The target is a helix-turn-helix transcriptional regulator from Lachnospiraceae.

Target sequence: RFIKKCLLKCLKLRYHYSKEDYEELLVNYLKHLLIMLHRLDSHKPKGKNRLLMEEMDSAVRYFHENYTKAISIEEYATEHHMSISWFIRNFKEYTEATPTQYIQSLRISNAQTLLETTNYNVSEIAQILGYDDPFYFSRVFKKQSGLSPSEFRKQLQQDT

Starting binder: GRRFRVSEFDRRRLRFLLMRLTSKEEAAEIVDPVVGLVEAVQDISEAATDRMLDALRRSLADAEGAGSRDRADAVREMIRLFEKARRAKRRAAQ

Predicted structure:
Amino acid sequence: RFIKKCLLKCLKLRYHYSKEDYEELLVNYLKHLLIMLHRLDSHKPKGKNRLLMEEMDSAVRYFHENYTKAISIEEYATEHHMSISWFIRNFKEYTEATPTQYIQSLRISNAQTLLETTNYNVSEIAQILGYDDPFYFSRVFKKQSGLSPSEFRKQLQQDT
Amino acid sequence: GRRFRVSEFDRRRLRFLLMRLTSKEEAAEIVDPVVGLVEAVQDISEAATDRMLDALRRSLADAEGAGSRDRADAVREMIRLFEKARRAKRRAAQ
């Protein structure tokens, strides 16, 4: 129902609107989305799948709080009374990434922020994000970002 | 310069937070228009962006006042994405 918003795709037909009308329409669509979120929050179901969702949410919160440290997926699953295979399977279904992939992506996302907002060198960033080897960090970063960390920072400066 | 795009990781994180409020299918369908609006920051005035952020901040305050943790987390993530897009636009303009 809420996603029958083919109207947002129609908004990409900007040539139908003045700039002022286009901007007003976009602001109003955002306001409509926020109203929809409020209504969903007020009427969200409380069903049996909430326990699985809460377990995966707890894992995600833990990873966001601890990604700069070594995380053992085995130890996490064991401590929370889950088999390792069950945890990995359900985490992937819920987040569309394995726990290891999720943590790596989280680290790379934060690396991009550090490159943008600080003067830390690549080695310092790698250490902050929990990588023992800055060369490995750079390879992973380039694979996921398309540019090495140094190239990424340089491009940010050129774009300004 | 490069046009700002929401990363796949950020899309997944937003969908994850929305799944606390609705089904996986509906969450995925909400992600697309939100990402579209975030990426549109490149094409609109600072005043329009400010109006969007004001609406988001009012929604966040409402969610926090109501004790609605799930909605607050989703709106906070949306604010982060809009701010990221605004920073990218400002860098391109310098």

All structures and binding effects here are computed predictions that only experiments could confirm.

## Step 1: positions 24 and 71

Swapping K to R at position 24 and R to I at position 71 gave a predicted gain. On binder helix 2, K24 had only grazed the target, whereas R24 formed a salt bridge with target E96 and a hydrogen bond to the backbone of target E93. On helix 4, I71 still lay against target L37, H38 and D41 but gave up the salt bridge to D41. Neither swap was tested alone, and both entered the baseline, the design on which further swaps were made.

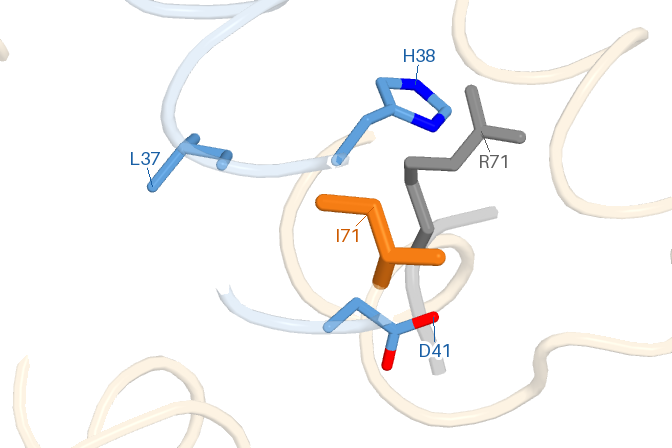
R to I at position 71 beside target L37, H38 and D41, with the old side chain gray, the new one orange and target residues blue. Only one of the repeated predictions is pictured each time, with dashes for its possible hydrogen bonds; the text goes by what most predictions agree on, which may be fewer bonds.

## Step 2: positions 15, 59 and 71

With R to W at position 15, S to Y at position 59 and I to R at position 71, the design ranked lower than the baseline. On helix 1, W15 lost the salt bridge to target E96. On helix 3, Y59 still touched target L34 but lacked serine's hydrogen bond to target H38. Although binder R71 recovered its salt bridge to target D41, the set was discarded.

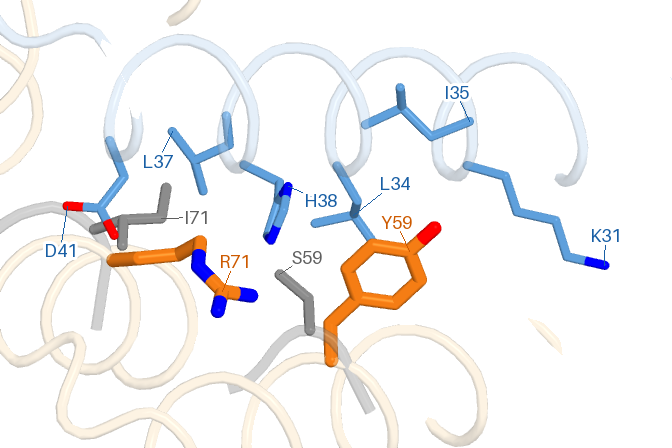
I to R at position 71 and S to Y at position 59, near target L34, H38 and D41.

## Step 3: position 30

Predicted affinity fell with I to L at position 30. Isoleucine on helix 2 had rested against target M36 and L37, while leucine reached only M36. The two side chains are the same size but branch differently, so shape probably mattered on this hydrophobic patch. The baseline kept I30.

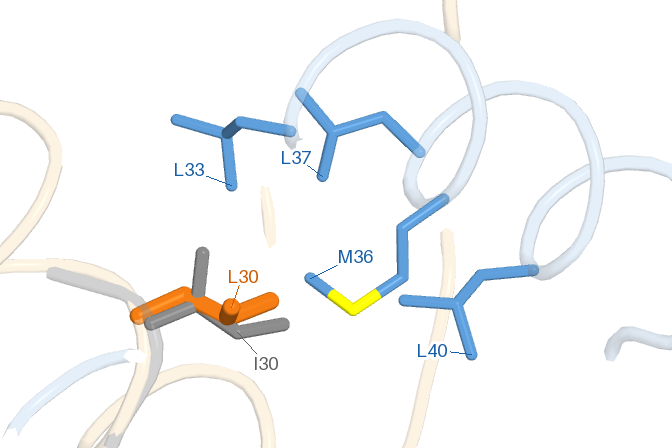
I to L at position 30, among target L33, M36, L37 and L40.

## Step 4: position 68

S to R at position 68 brought a predicted loss and was dropped. The loop serine had only brushed target D41, and arginine made no firm contact either, despite the nearby negative charge. Binder M78 gained contact with target L37 while binder L18 and L21 lost it, so the cost may have been indirect.

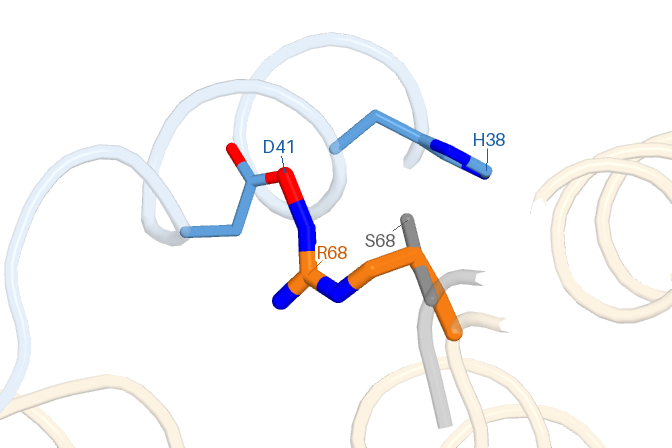
S to R at position 68, beside target H38 and D41.

## Step 5: positions 52 and 68

M to L at position 52 with S to N at position 68 made binding less likely, by the model. The flexible methionine on helix 3 had spanned target L26, V27 and L30, and the shorter leucine missed L26. Binder N68 found no lasting partner. Reduced hydrophobic coverage is a plausible cause, though the swaps were not separated. Neither was kept.

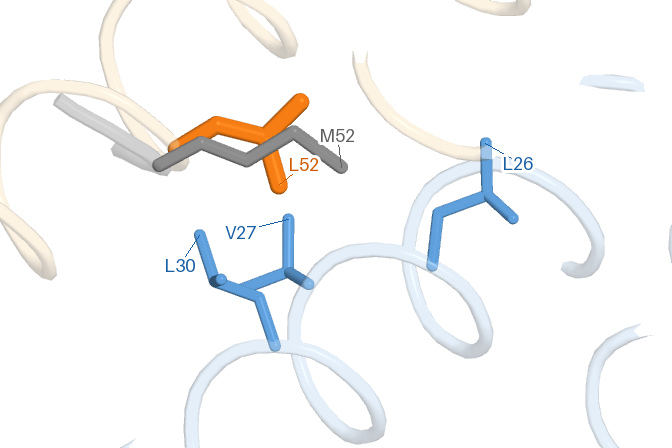
M to L at position 52, against target L26, V27 and L30.

## Step 6: positions 68 and 71

Pairing S to N at position 68 with I to R at position 71 ranked lower, leaving the baseline unchanged. Both new side chains engaged target D41, asparagine by a hydrogen bond and arginine by a salt bridge. However, binder L21 lost contact with that aspartate, and binder L18 with target L37. The polar gains may have come at the expense of neighbouring packing.

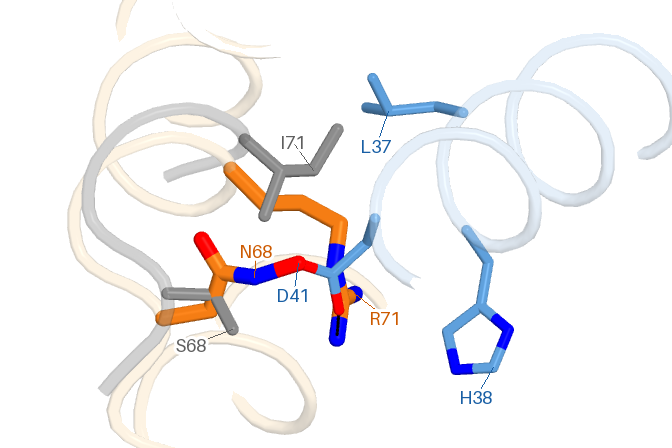
I to R at position 71 and S to N at position 68, near target L37, H38 and D41.

## Step 7: positions 37 and 68

A predicted loss followed L to W at position 37 and S to R at position 68. Binder L37, on helix 2, had nestled among target L7, L26, Y29 and L30. Tryptophan traded target L7 and L26 for L33, perhaps because its broad ring could not sit where leucine had. Binder R68 gained a hydrogen bond to the backbone of target L40, but neither swap went forward.

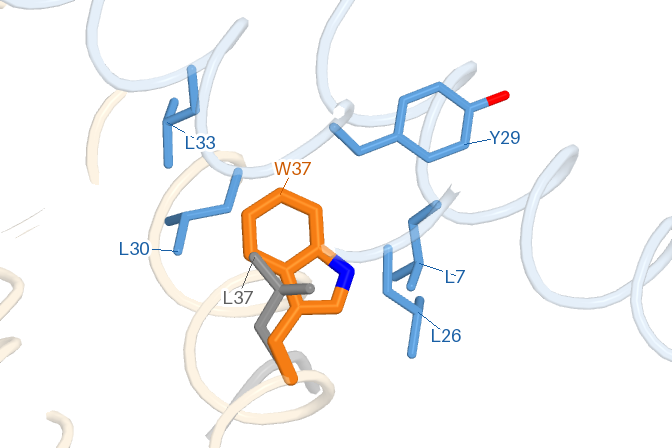
L to W at binder position 37, among target L7, L26, Y29, L30 and L33.

## Step 8: positions 15, 21 and 24

R to V at position 15, L to Y at position 21 and R to Y at position 24 together lowered predicted affinity. The salt bridges from binder R15 and R24 to target E96 disappeared, and position 21 exchanged target L37 for L40. Binder Y24 lay against target V60, Y94, T95 and Y102 in a shifted pose. That new packing may not have repaid the lost charge pairing, and the baseline stood.

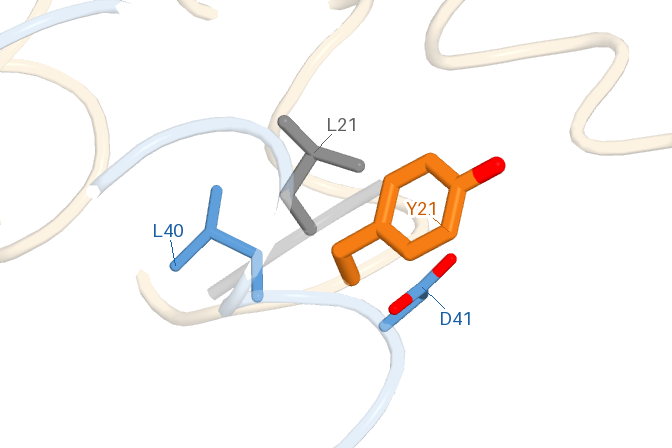
L to Y at position 21 near target L40 and D41, with the old binder laid onto the new pose.

## Step 9: position 45

The design with S to Y at position 45 ranked lower and was set aside. This loop serine had hydrogen-bonded to target E23 through both backbone and side chain. Tyrosine kept the backbone bond and leaned on target K19 and E23, but lost the side-chain bond. Its hydroxyl probably sat too far out to replace serine's.

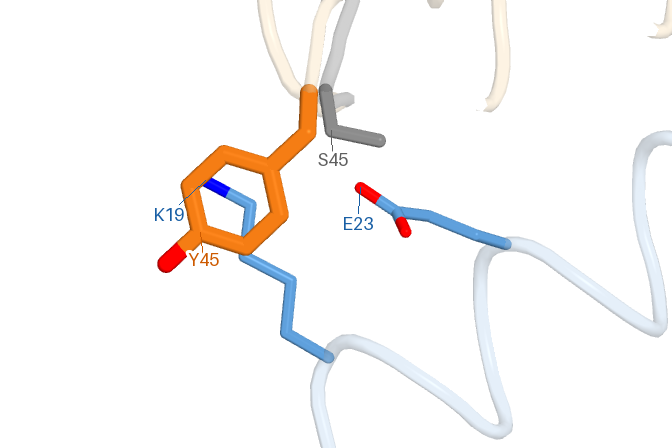
S to Y at position 45, beside target K19 and E23.

## Step 10: positions 13 and 30

Predicted affinity fell after R to I at position 13 and I to M at position 30, so both were dropped. On helix 1, R13 had hydrogen-bonded to target H64 and Y102, whereas the shorter, nonpolar isoleucine held no stable contact. Binder M30 met target L40 in place of M36 and L37. Either change could have contributed.

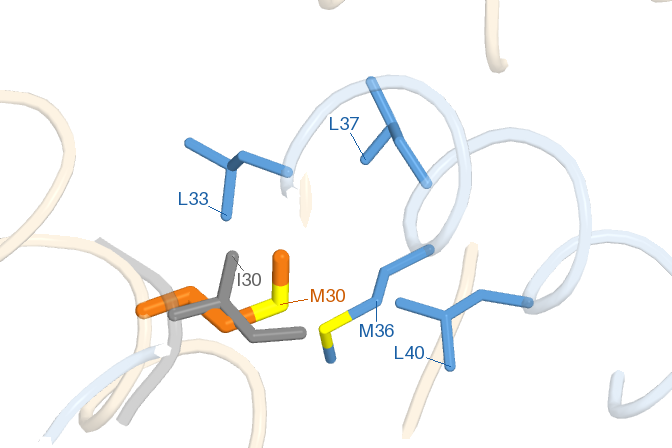
I to M at position 30, among target L33, M36, L37 and L40.

## Step 11: positions 21 and 45

L to M at position 21 plus S to N at position 45 produced a predicted loss. Binder N45 preserved the hydrogen bonding to target E23, while M21, on helix 1, kept target D41 but let go of target L37. Binder L18 and T22 also lost contacts, suggesting looser packing there, though the asparagine could not be cleared of blame. Neither swap was retained.

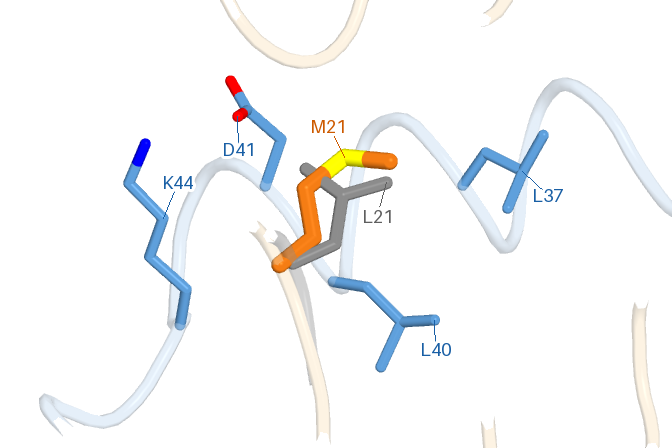
L to M at position 21, near target L37, L40, D41 and K44.

## Step 12: positions 29, 59 and 71

With E to R at position 29, S to Y at position 59 and I to R at position 71, the design ranked higher and became the baseline. Binder Y59 hydrogen-bonded to the backbone of target L34 and H38, and R71 restored the salt bridge to target D41 that isoleucine could not make.

Step 2 had made the same swaps at 59 and 71, so the difference lay in keeping R15, adding R29, or both. Binder position 29 only skimmed target K4 before and after, so its contacts offered no clear explanation.

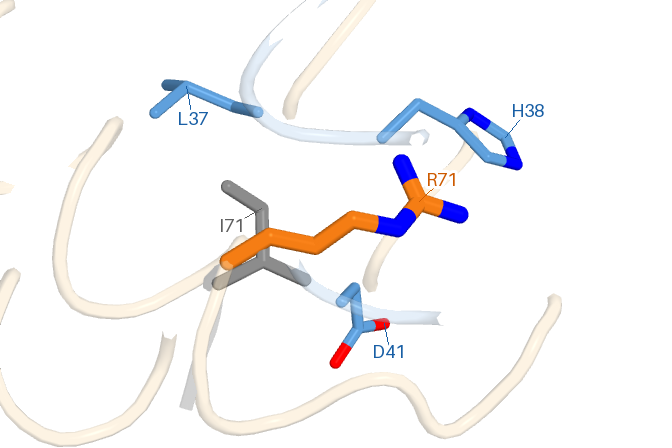
I to R at position 71, against target L37, H38 and D41.

## Step 13: positions 9 and 43

F to W at position 9 with D to V at position 43 caused a large predicted loss, and both were rejected. On helix 1, F9 had fitted against target Y102, S105, L106 and S109. Tryptophan kept only S105 of these and turned toward target A97, Q101 and Q144. Binder position 43 made only glancing contact either way, which makes the bulkier ring the likelier cause.

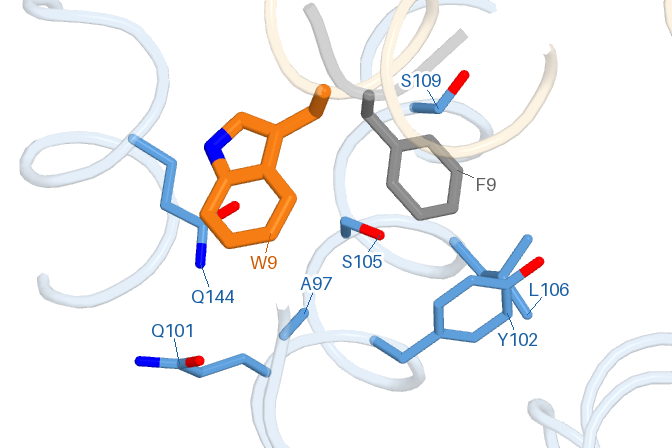
F to W at position 9, with target A97, Q101, Y102, S105, L106, S109 and Q144.

## Step 14: position 16

Predicted affinity rose with F to L at position 16, which joined the baseline. Leucine on helix 1 stayed against target Y94, T95 and Y102, giving up contact with target V60 and a backbone hydrogen bond to Y94. Meanwhile binder R12 left target E96, bonded to the backbone of target T95 and settled against Y102. The smaller side chain may have let its neighbours fit better.

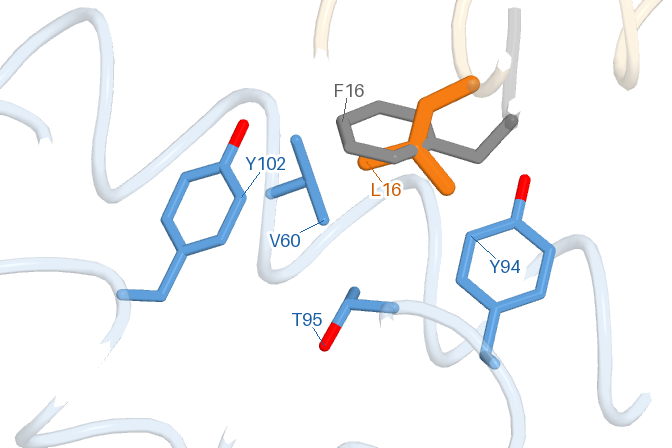
F to L at position 16, among target V60, Y94, T95 and Y102.

## Step 15: positions 9 and 19

By the model, F to Y at position 9 and M to W at position 19 made binding far less likely. Binder Y9 lost contact with target Y102, as did binder R12, while W19 kept target Y94 and added E96. Together with step 13, this suggested that the site around F9 tolerates little extra bulk, although position 9 was never changed alone. The baseline stayed as it was.

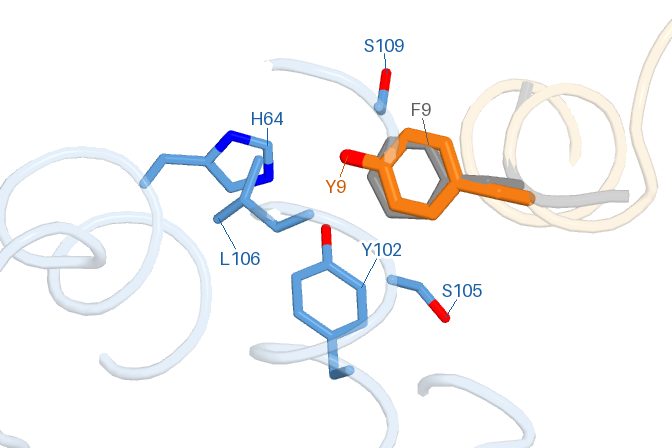
F to Y at position 9, near target H64, Y102, S105, L106 and S109.

## Step 16: position 56

L to I at position 56 left predicted affinity about the same and was not adopted. Leucine on helix 3 had touched target L30 and L34, and isoleucine retained only L30. Contacts gained elsewhere, including binder I44 with target Y22, may have offset this.

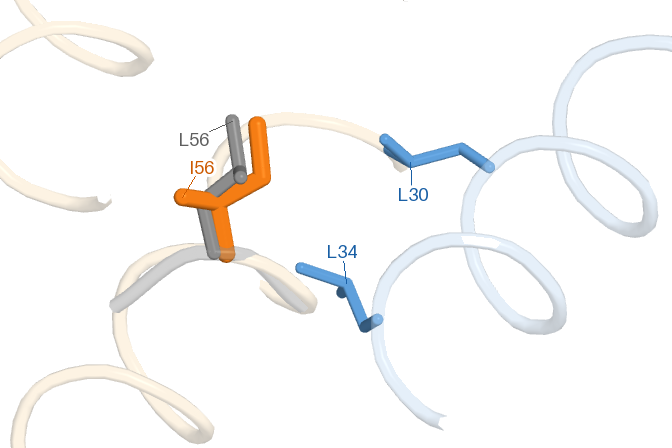
L to I at position 56, beside target L30 and L34.

## Step 17: positions 40 and 59

A to I at position 40 with Y to F at position 59 ranked about level with the baseline, which was kept. On helix 2, isoleucine pressed against target L26, which alanine had hardly reached. Binder F59 kept the ring's contacts with target L34, L37 and H38 but, lacking a hydroxyl, lost the hydrogen bonds to the target backbone. Those bonds may have added little, or the new packing may have compensated.

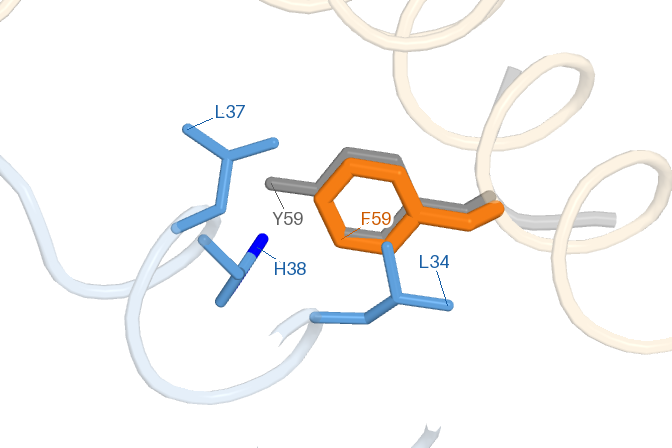
Y to F at position 59, against target L34, L37 and H38.

## The final design and what the target favors

The best design was the baseline set in step 14: GRRFRVSEFDRRRLRLLLMRLTSREEAARIVDPVVGLVEAVQDISEAATDRMLDALRRYLADAEGAGSRDRADAVREMIRLFEKARRAKRRAAQ

It ranked far higher than the start, and its interface was predicted with confidence. It carried F to L at position 16, K to R at position 24, E to R at position 29 and S to Y at position 59, while position 71 had returned to arginine.

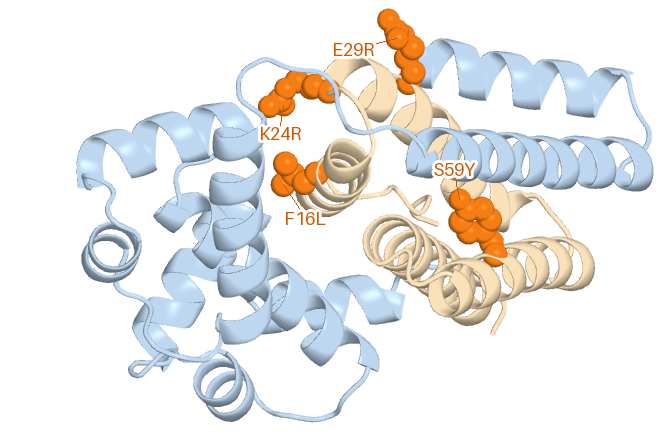
The final complex, with the target pale blue, the binder pale orange and side chains that differ from the start as orange spheres.

On binder helix 1, the predictions favor phenylalanine at 9, against target Y102 and L106, and leucine over phenylalanine at 16, against target Y94 and T95. Along the target's hydrophobic stretch from L26 to L40, they favor keeping binder L21, I30, L37 and M52. Position 56 accepts leucine or isoleucine, and the top-ranked designs have an aromatic ring at 59.

Around this packing, the favored designs place binder R15 and R24 by target E96, R13 by target H64, the small polar S45 by target E23, and R71 by target D41. Most of these preferences come from combined swaps, so the evidence is firmest for L16, I30 and S45, each tested alone.

The predictions argue against larger rings at binder positions 9, 37 and 45, arginine or asparagine in place of S68, and removing the positive charges near target E96. Across this surface, they tend to favor side chains that fit while preserving their neighbours' contacts over those that simply add bulk.